An aspartate on one of the target's helices met two side chains of the starting nanobody at once: an arginine that paired with its charge, and a tyrosine that lay against it. The target was a DNA-binding protein from Gammaproteobacteria, or possibly one domain of it. Every verdict on binding here came from a prediction, and the structures too were computed rather than measured.

Target: MSIDQISLPKGVGPHAAKLLDAITGASTYEELNRAGGKAEGFVLGLESAKAIKSQIAESLYVAYDDAASNRAGELKG

Starting nanobody: DVQLVESGGGLVQPGGSLRLSCAASGFTLSSLSMGWFRQAPGKEREFIGAIRKNGDSAYYAVSEKGRFTISRDNSKNTLYLQMNSLRPEDTAVYYCAAINSRIIIPFPEFYNYWGQGTLVTVSS

Structure prediction before any mutation:
């Protein structure tokens, strides 16, 4: 799922995309876990600060979870 | 000492519903990512879905989206799997599992903690 289709506050989109790139580009499980944790913390922070609503937070979680699951499968071989 | 104990399995007719529970001990539920897997006879353990340790939302395998709901009750230290519209092909041993990871990993070999499983049989 592309995060480009998720409606995000101004200035948030580039950071959201950068975190996705870190997930899809991870070369080890340790890197993948760190990238996923950063993405999780980002979404949690935005939602907790009420910068995004729960529906948007859910969409971001799904996008990051899909990417992480796909990357874990690629690293598994 | 981490322990996971599943319960709620049994015999159910096609189209029916069933709610599985996973009682956790030795850790607070929110300190680990948790998920459900199942294993049908003669098949590999299959990912159903999981909930991340710091969130309320769950991630589901594409094939199970819409029929199954994962939730947790931190006050009871219990993870749930609500299964609706059950089919004979849902017959399997259902496992609760946990991992110290911030990401959802749909591969059973990464999970550190497992329950013993609860059998669900969907048959007329």
């Amino acid at each position: 799922m592309s995060i480009d289709q998720i409606s995000l506050p101004k200035g948030v989109g580039p950071h959201a995309a950068k975190l996705l790139d870190a997930i899809t580009g991870a070369s080890t499980y340790e890197e993948l876990n760190r990238a996923g944790g950063k993405a999780e913390g980002f979404v949690l922070g935005l939602e907790s600060a009420k910068a995004i609503k729960s529906q948007i937070a859910e969409s971001l979680y799904v996008a990051y979870d899909d990417a992480a699951s796909n990357r874990a499968g690629e690293l598994k071989g | 000492d981490v322990q996971l104990v599943e319960s709620g399995g049994g015999l159910v007719q096609p189209g029916g519903s069933l709610r599985l529970s996973c009682a956790a001990s030795g850790f607070t539920l929110s300190s680990l990512s948790m998920g459900w897997f199942r294993q049908a006879p003669g098949k590999e353990r299959e990912f159903i879905g999981a909930i991340r340790k710091n969130g309320d939302s769950a991630y589901y395998a594409v094939s199970e989206k819409g029929r199954f709901t994962i939730s947790r009750d931190n006050s009871k230290n219990t993870l749930y799997l609500q299964m609706n519209s059950l089919r004979p092909e849902d017959t399997a041993v259902y496992y609760c599992a946990a991992i110290n990871s911030r990401i959802i990993i749909p591969f059973p070999e990464f999970y550190n903690y497992w329950g013993q499983g609860t059998l669900v049989t969907v048959s007329s």

That aspartate was D65, in an acidic patch with the target's E40, E58 and D66. The nanobody's CDR2 loop faced this patch, while CDR3 stretched from it to the target's Y29 and K76. Numbering is sequential along each chain, with no antibody scheme.

Each round compared a variant with the parent, the best design so far. Substitutions were always in the binder, and their contact partners in the target.

## Round 1: I103L

I103, in CDR3, nestled against the target's L32, N33, G36 and A68. Swapping in leucine seemed to diminish predicted affinity. The variant could not be placed reliably, but since the two side chains are isomers, shape probably mattered.

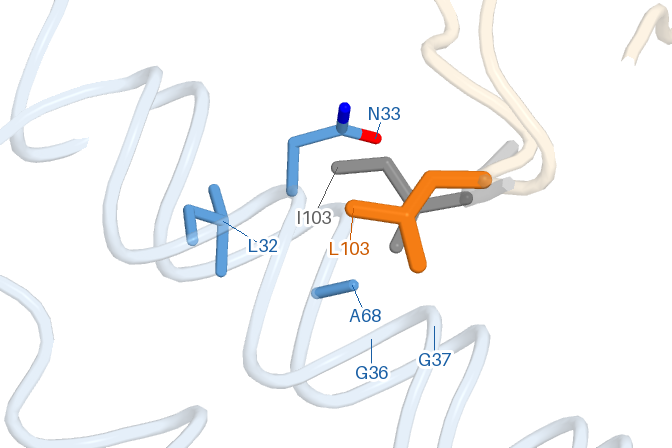
I103L laid onto the parent's pose near target L32, N33, G36 and A68, with the old side chain gray, the new one orange and target residues blue. Dashes in these pictures mark polar contacts in a single prediction; the text goes by what most predictions agree on, which may be fewer bonds.

## Round 2: Y59Q + F107N

Y59, in CDR2, touched the target's D65 and hydrogen-bonded to D66, while F107, in CDR3, covered A72, G73 and K76. The double variant was expected to bind more weakly than the parent. Its position was uncertain, and losing either ring could have been responsible.

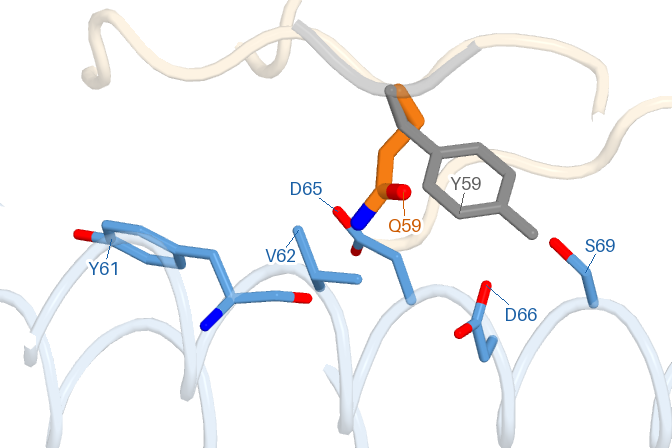
Y59Q laid onto the parent's pose, beside target D65 and D66.

## Round 3: P106L

P106, in CDR3, rested on the target's S69. With leucine engineered in, the nanobody was predicted to be a looser partner. No dependable complex emerged. Proline restricts the backbone, so it may have helped hold the loop's shape.

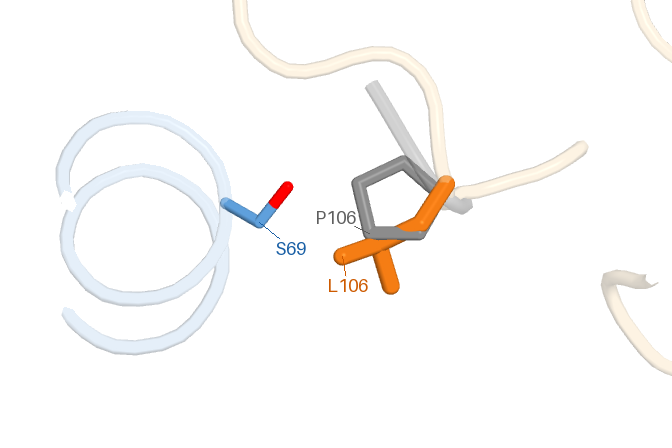
P106L laid onto the parent's pose, beside target S69.

## Round 4: I104R

I104, also in CDR3, hydrogen-bonded through its backbone to the target's S69. Arginine was modeled here, and it appeared to impair binding. Arginine can make the same backbone bond, and without a trustworthy structure the contacts left the loss unexplained.

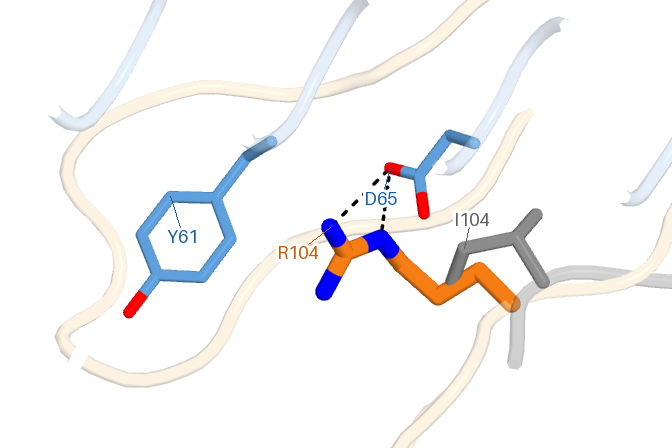
I104R with target Y61 and D65.

## Round 5: Y59W

Tryptophan replaced the tyrosine lying against the target's D65 and D66. The substitution seemed to lower predicted affinity. The geometry was unresolved, though a bulkier ring lacking tyrosine's hydroxyl plausibly suited the aspartates less well.

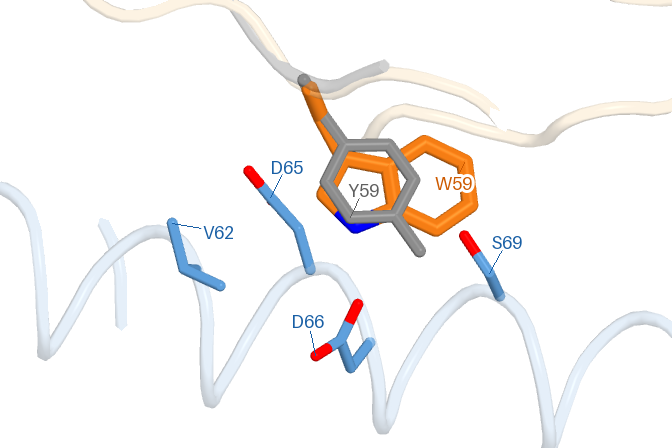
Y59W laid onto the parent's pose, near target V62, D65 and D66.

## Round 6: R102H

R102, in CDR3, formed a salt bridge with the target's E40, touched G37 and made a backbone hydrogen bond to N33. The histidine variant was expected to bind more tightly, and it became the parent.

H102 kept the N33 and G37 contacts and traded the salt bridge for a hydrogen bond to E40. A compact ring may have fitted this spot better than a long, flexible arginine, although the contacts alone did not explain the gain.

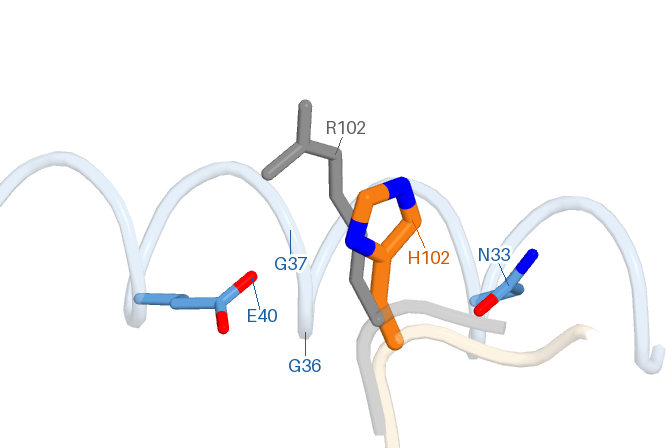
R102H with target N33, G36, G37 and E40.

## Round 7: I103L

In the new parent, I103 touched the target's L32 and A68. Given leucine there, the nanobody again became a looser partner in the prediction. It had no clear placement, and histidine next door was evidently not enough to accommodate the different branching.

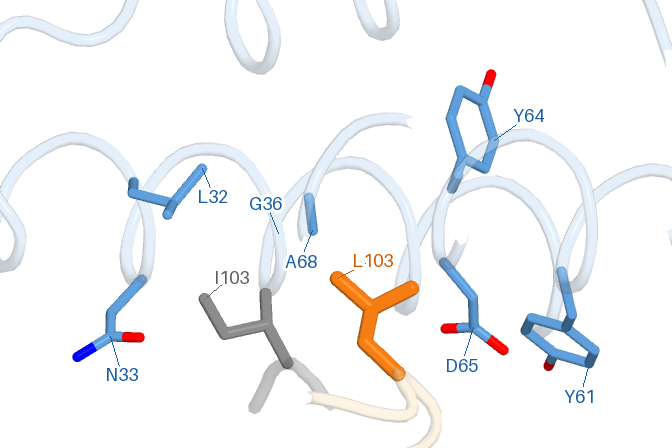
I103L with target L32, G36, Y61, Y64 and A68.

## Round 8: N54Y + F107E

N54, in CDR2, only grazed the target's E40, while F107 lay across A72, G73 and K76. Modeled together, the substitutions appeared to weaken binding. Glutamate could in principle pair with K76, but no reliable structure supported that, and the two effects could not be separated.

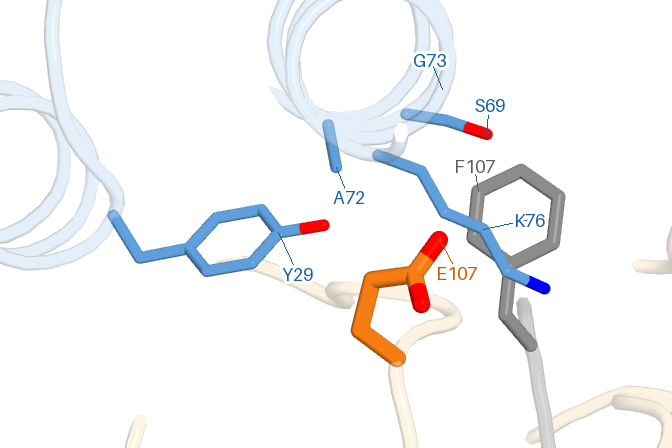
F107E with target Y29, A72, G73 and K76.

## Round 9: F107P

Proline took the place of the ring covering the target's A72, G73 and K76. This seemed to reduce computed affinity. The binding mode was unclear; proline may have both removed contact surface and constrained the loop awkwardly.

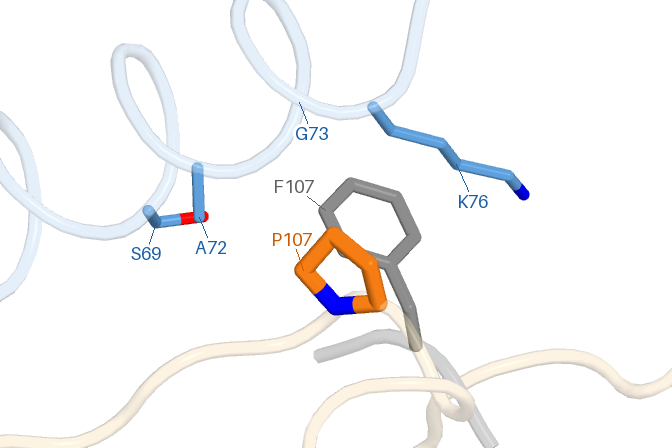
F107P with target S69, A72, G73 and K76.

## Round 10: S101V + I103F

S101, in CDR3, hydrogen-bonded to the target's N33, and I103 met L32 and A68. Weaker binding was expected of this variant than of the parent. It found no convincing position. Either the missing hydroxyl or the added bulk could have been the cause.

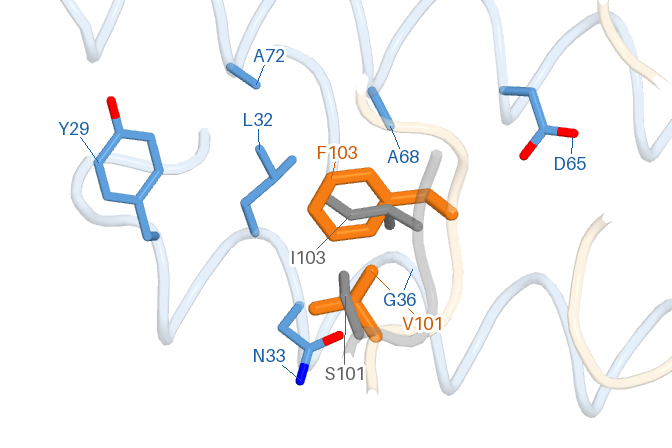
S101V + I103F with target Y29, L32, N33 and A68.

## Round 11: F110H

F110, late in CDR3, leaned on the target's Y29. With histidine built in, the nanobody was predicted to hold the target more loosely. The complex was poorly defined, but a smaller, more polar ring probably made a worse partner for the tyrosine.

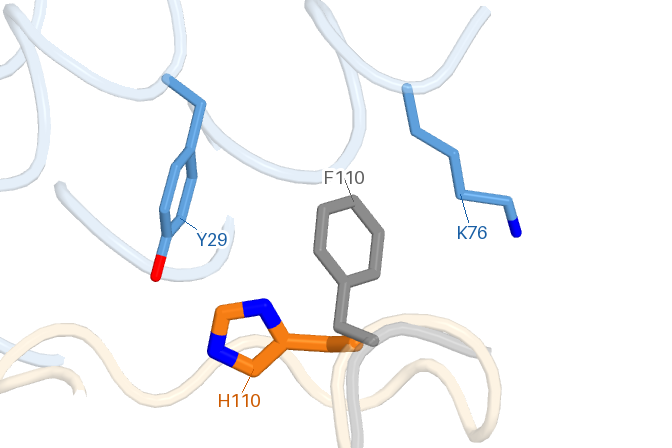
F110H laid onto the parent's pose, near target Y29 and K76.

## Round 12: I103F + I104H

I103 sat against the target's L32 and A68, while I104 touched D65 and kept its backbone bond to S69. When this pair was modeled, binding appeared to suffer. Adjacent rings might have crowded the loop, though there was no firm structure to show it.

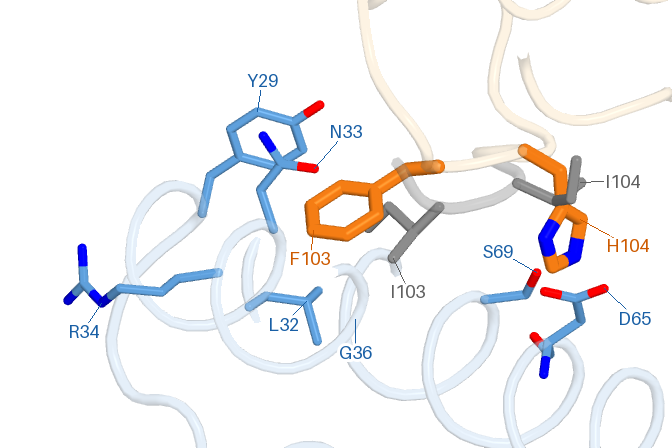
I103F + I104H laid onto the parent's pose, near target L32, N33, D65 and S69.

## Round 13: I103L + F107V

This round altered both the isoleucine on the target's L32 and A68 and the phenylalanine on A72, G73 and K76. The combination seemed to enhance predicted affinity, and both substitutions were carried forward.

The nanobody shifted. L103 now met the target's G36, Y61 and Y64, and V107 reached Y29. New salt bridges joined the binder's framework E44 to target K76 and the binder's R52 to target E58. The binder's S101 switched its hydrogen bond from N33 to E40, and H102 let go of N33 and G37.

Leucine alone had twice fared worse, so the smaller residue at 107 may have permitted a position in which it fitted. F107V was never tried alone, leaving its own share unknown.

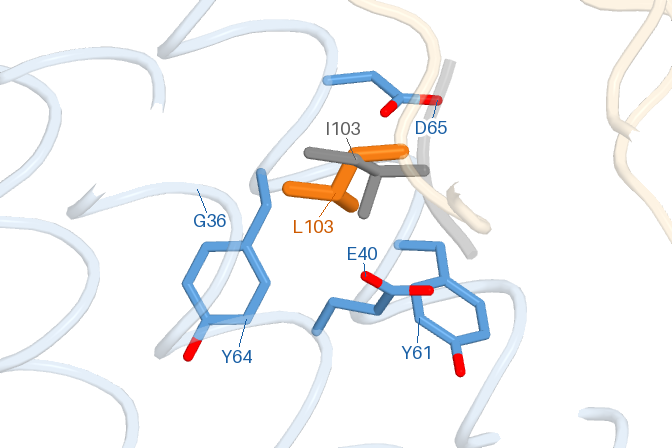
I103L with the old binder laid onto the new pose, near target G36, Y61 and Y64.

## Round 14: R52L

R52, in CDR2, lay against the target's Y61 and formed salt bridges with E58 and D65. The leucine variant was expected to bind far more weakly than the parent. It could not be positioned with confidence, probably because a short, uncharged side chain offered those carboxylates nothing.

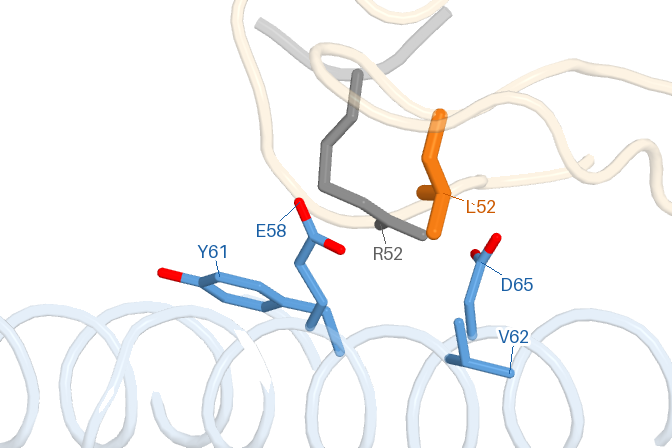
R52L with target E58, Y61, V62 and D65.

## Round 15: Y59R

Y59 still touched the target's D65 and hydrogen-bonded to D66. With arginine engineered in, the nanobody was predicted to be a tighter partner, and this variant became the parent.

R59 formed salt bridges with both aspartates and lay against the target's V62. Positive charge likely matched this acidic stretch better than the neutral side chains tried there.

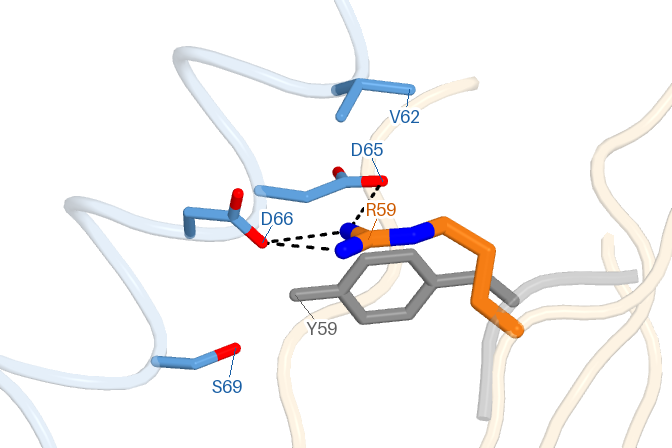
Y59R with target V62, D65, D66 and S69.

## Round 16: R59Y + V107P

R59 bridged the target's D65 and D66 beside V62, and V107 touched Y29. Restoring tyrosine and adding proline appeared to impair modeled binding severely. No credible arrangement emerged. The reversion presumably undid the previous gain, and proline, already unfavorable at 107 in round 9, may have added to the damage.

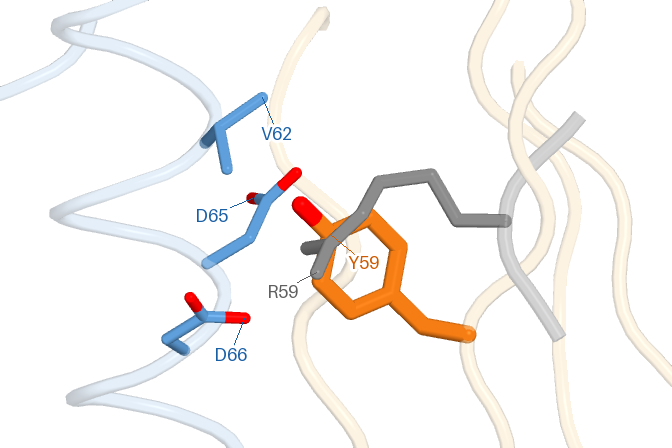
R59Y with target V62, D65 and D66.

## Round 17: F110L

F110 now contacted both Y29 and N33 of the target. Leucine seemed to diminish predicted affinity sharply.

L110 settled on the target's A72 instead, and the nanobody moved. The binder's H102 picked up contacts with N33 and G36, but its E44 and R52 lost their salt bridges to K76 and E58, respectively. The phenyl ring may therefore have steadied the whole orientation.

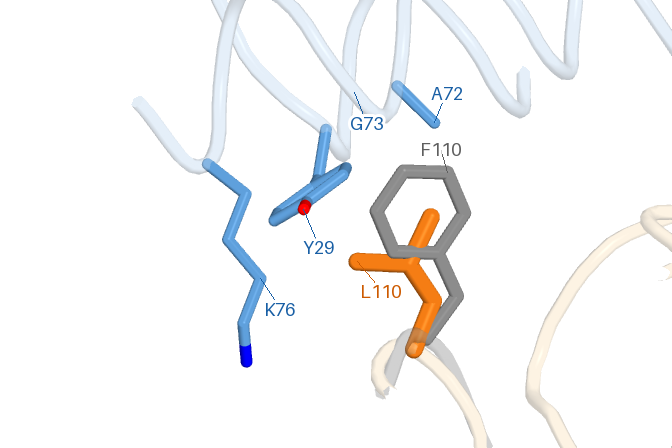
F110L with the old binder laid onto the new pose, near target Y29, A72 and K76.

## Round 18: R52V

Valine replaced the arginine spanning the target's E58, Y61 and D65. Much weaker binding was expected than for the parent. As with leucine, the placement was uncertain, and the loss of charge and reach was the likely reason.

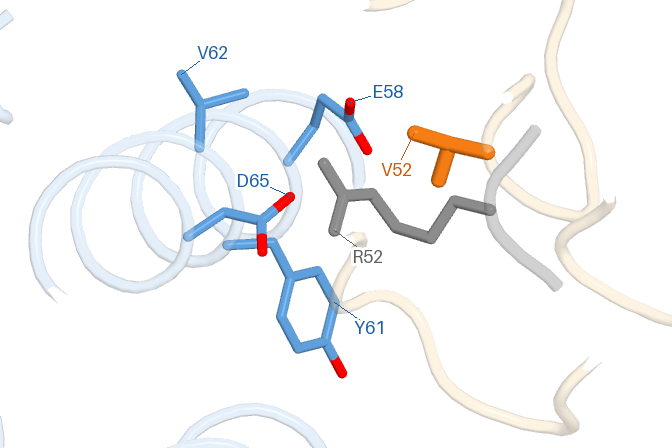
R52V with target E58, Y61, V62 and D65.

## Round 19: F110A

Alanine removed the ring that met the target's Y29 and N33. So trimmed, the nanobody was predicted to be a far looser partner.

A110 merely brushed N33. The binder's E109 came against Y29, while R52 and R59 lost close packing with the target's E58 and V62, respectively. Glutamate apparently could not stand in for the aromatic ring.

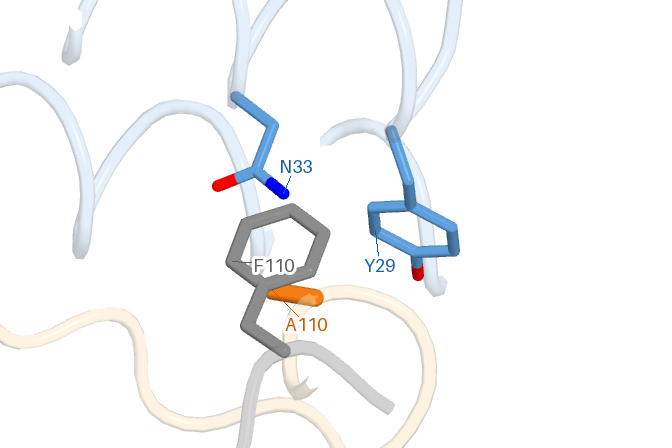
F110A with target Y29 and N33.

## What this target wanted

The best design came from round 15 and carried Y59R + R102H + I103L + F107V. Its predicted binding was far better than the starting nanobody's, with moderate confidence in the modeled interface.

Final nanobody: DVQLVESGGGLVQPGGSLRLSCAASGFTLSSLSMGWFRQAPGKEREFIGAIRKNGDSARYAVSEKGRFTISRDNSKNTLYLQMNSLRPEDTAVYYCAAINSHLIIPVPEFYNYWGQGTLVTVSS

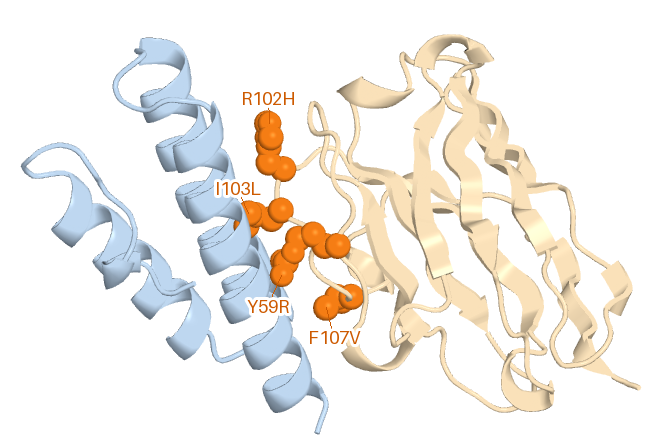
The final complex, with the target pale blue, the binder pale orange and side chains that differ from the start as orange spheres.

The predictions favored long, positive side chains opposite the target's E58, D65 and D66, supplied by arginines at binder positions 52 and 59. They also favored phenylalanine at 110, against the target's Y29 and N33.

Between these anchors, the preferred CDR3 offered hydrogen bonds to the target's E40 from S101 and H102, with the histidine also touching target L44 and Y61. A nonpolar run followed: L103 against the target's G36, Y61 and Y64, I104 with a backbone bond to D65, I105 on A68, P106 on S69 and V107 on Y29. The binder's E44 added a salt bridge to target K76.

The clearest things to avoid, by these predictions, were aliphatic residues at 52 and smaller or more polar ones at 110. Tryptophan at 59, arginine at 104, leucine at 106 and proline at 107 were also disfavored. Leucine at 103 was favored only alongside valine at 107, so a substitution that fared poorly alone could still belong in a better combination.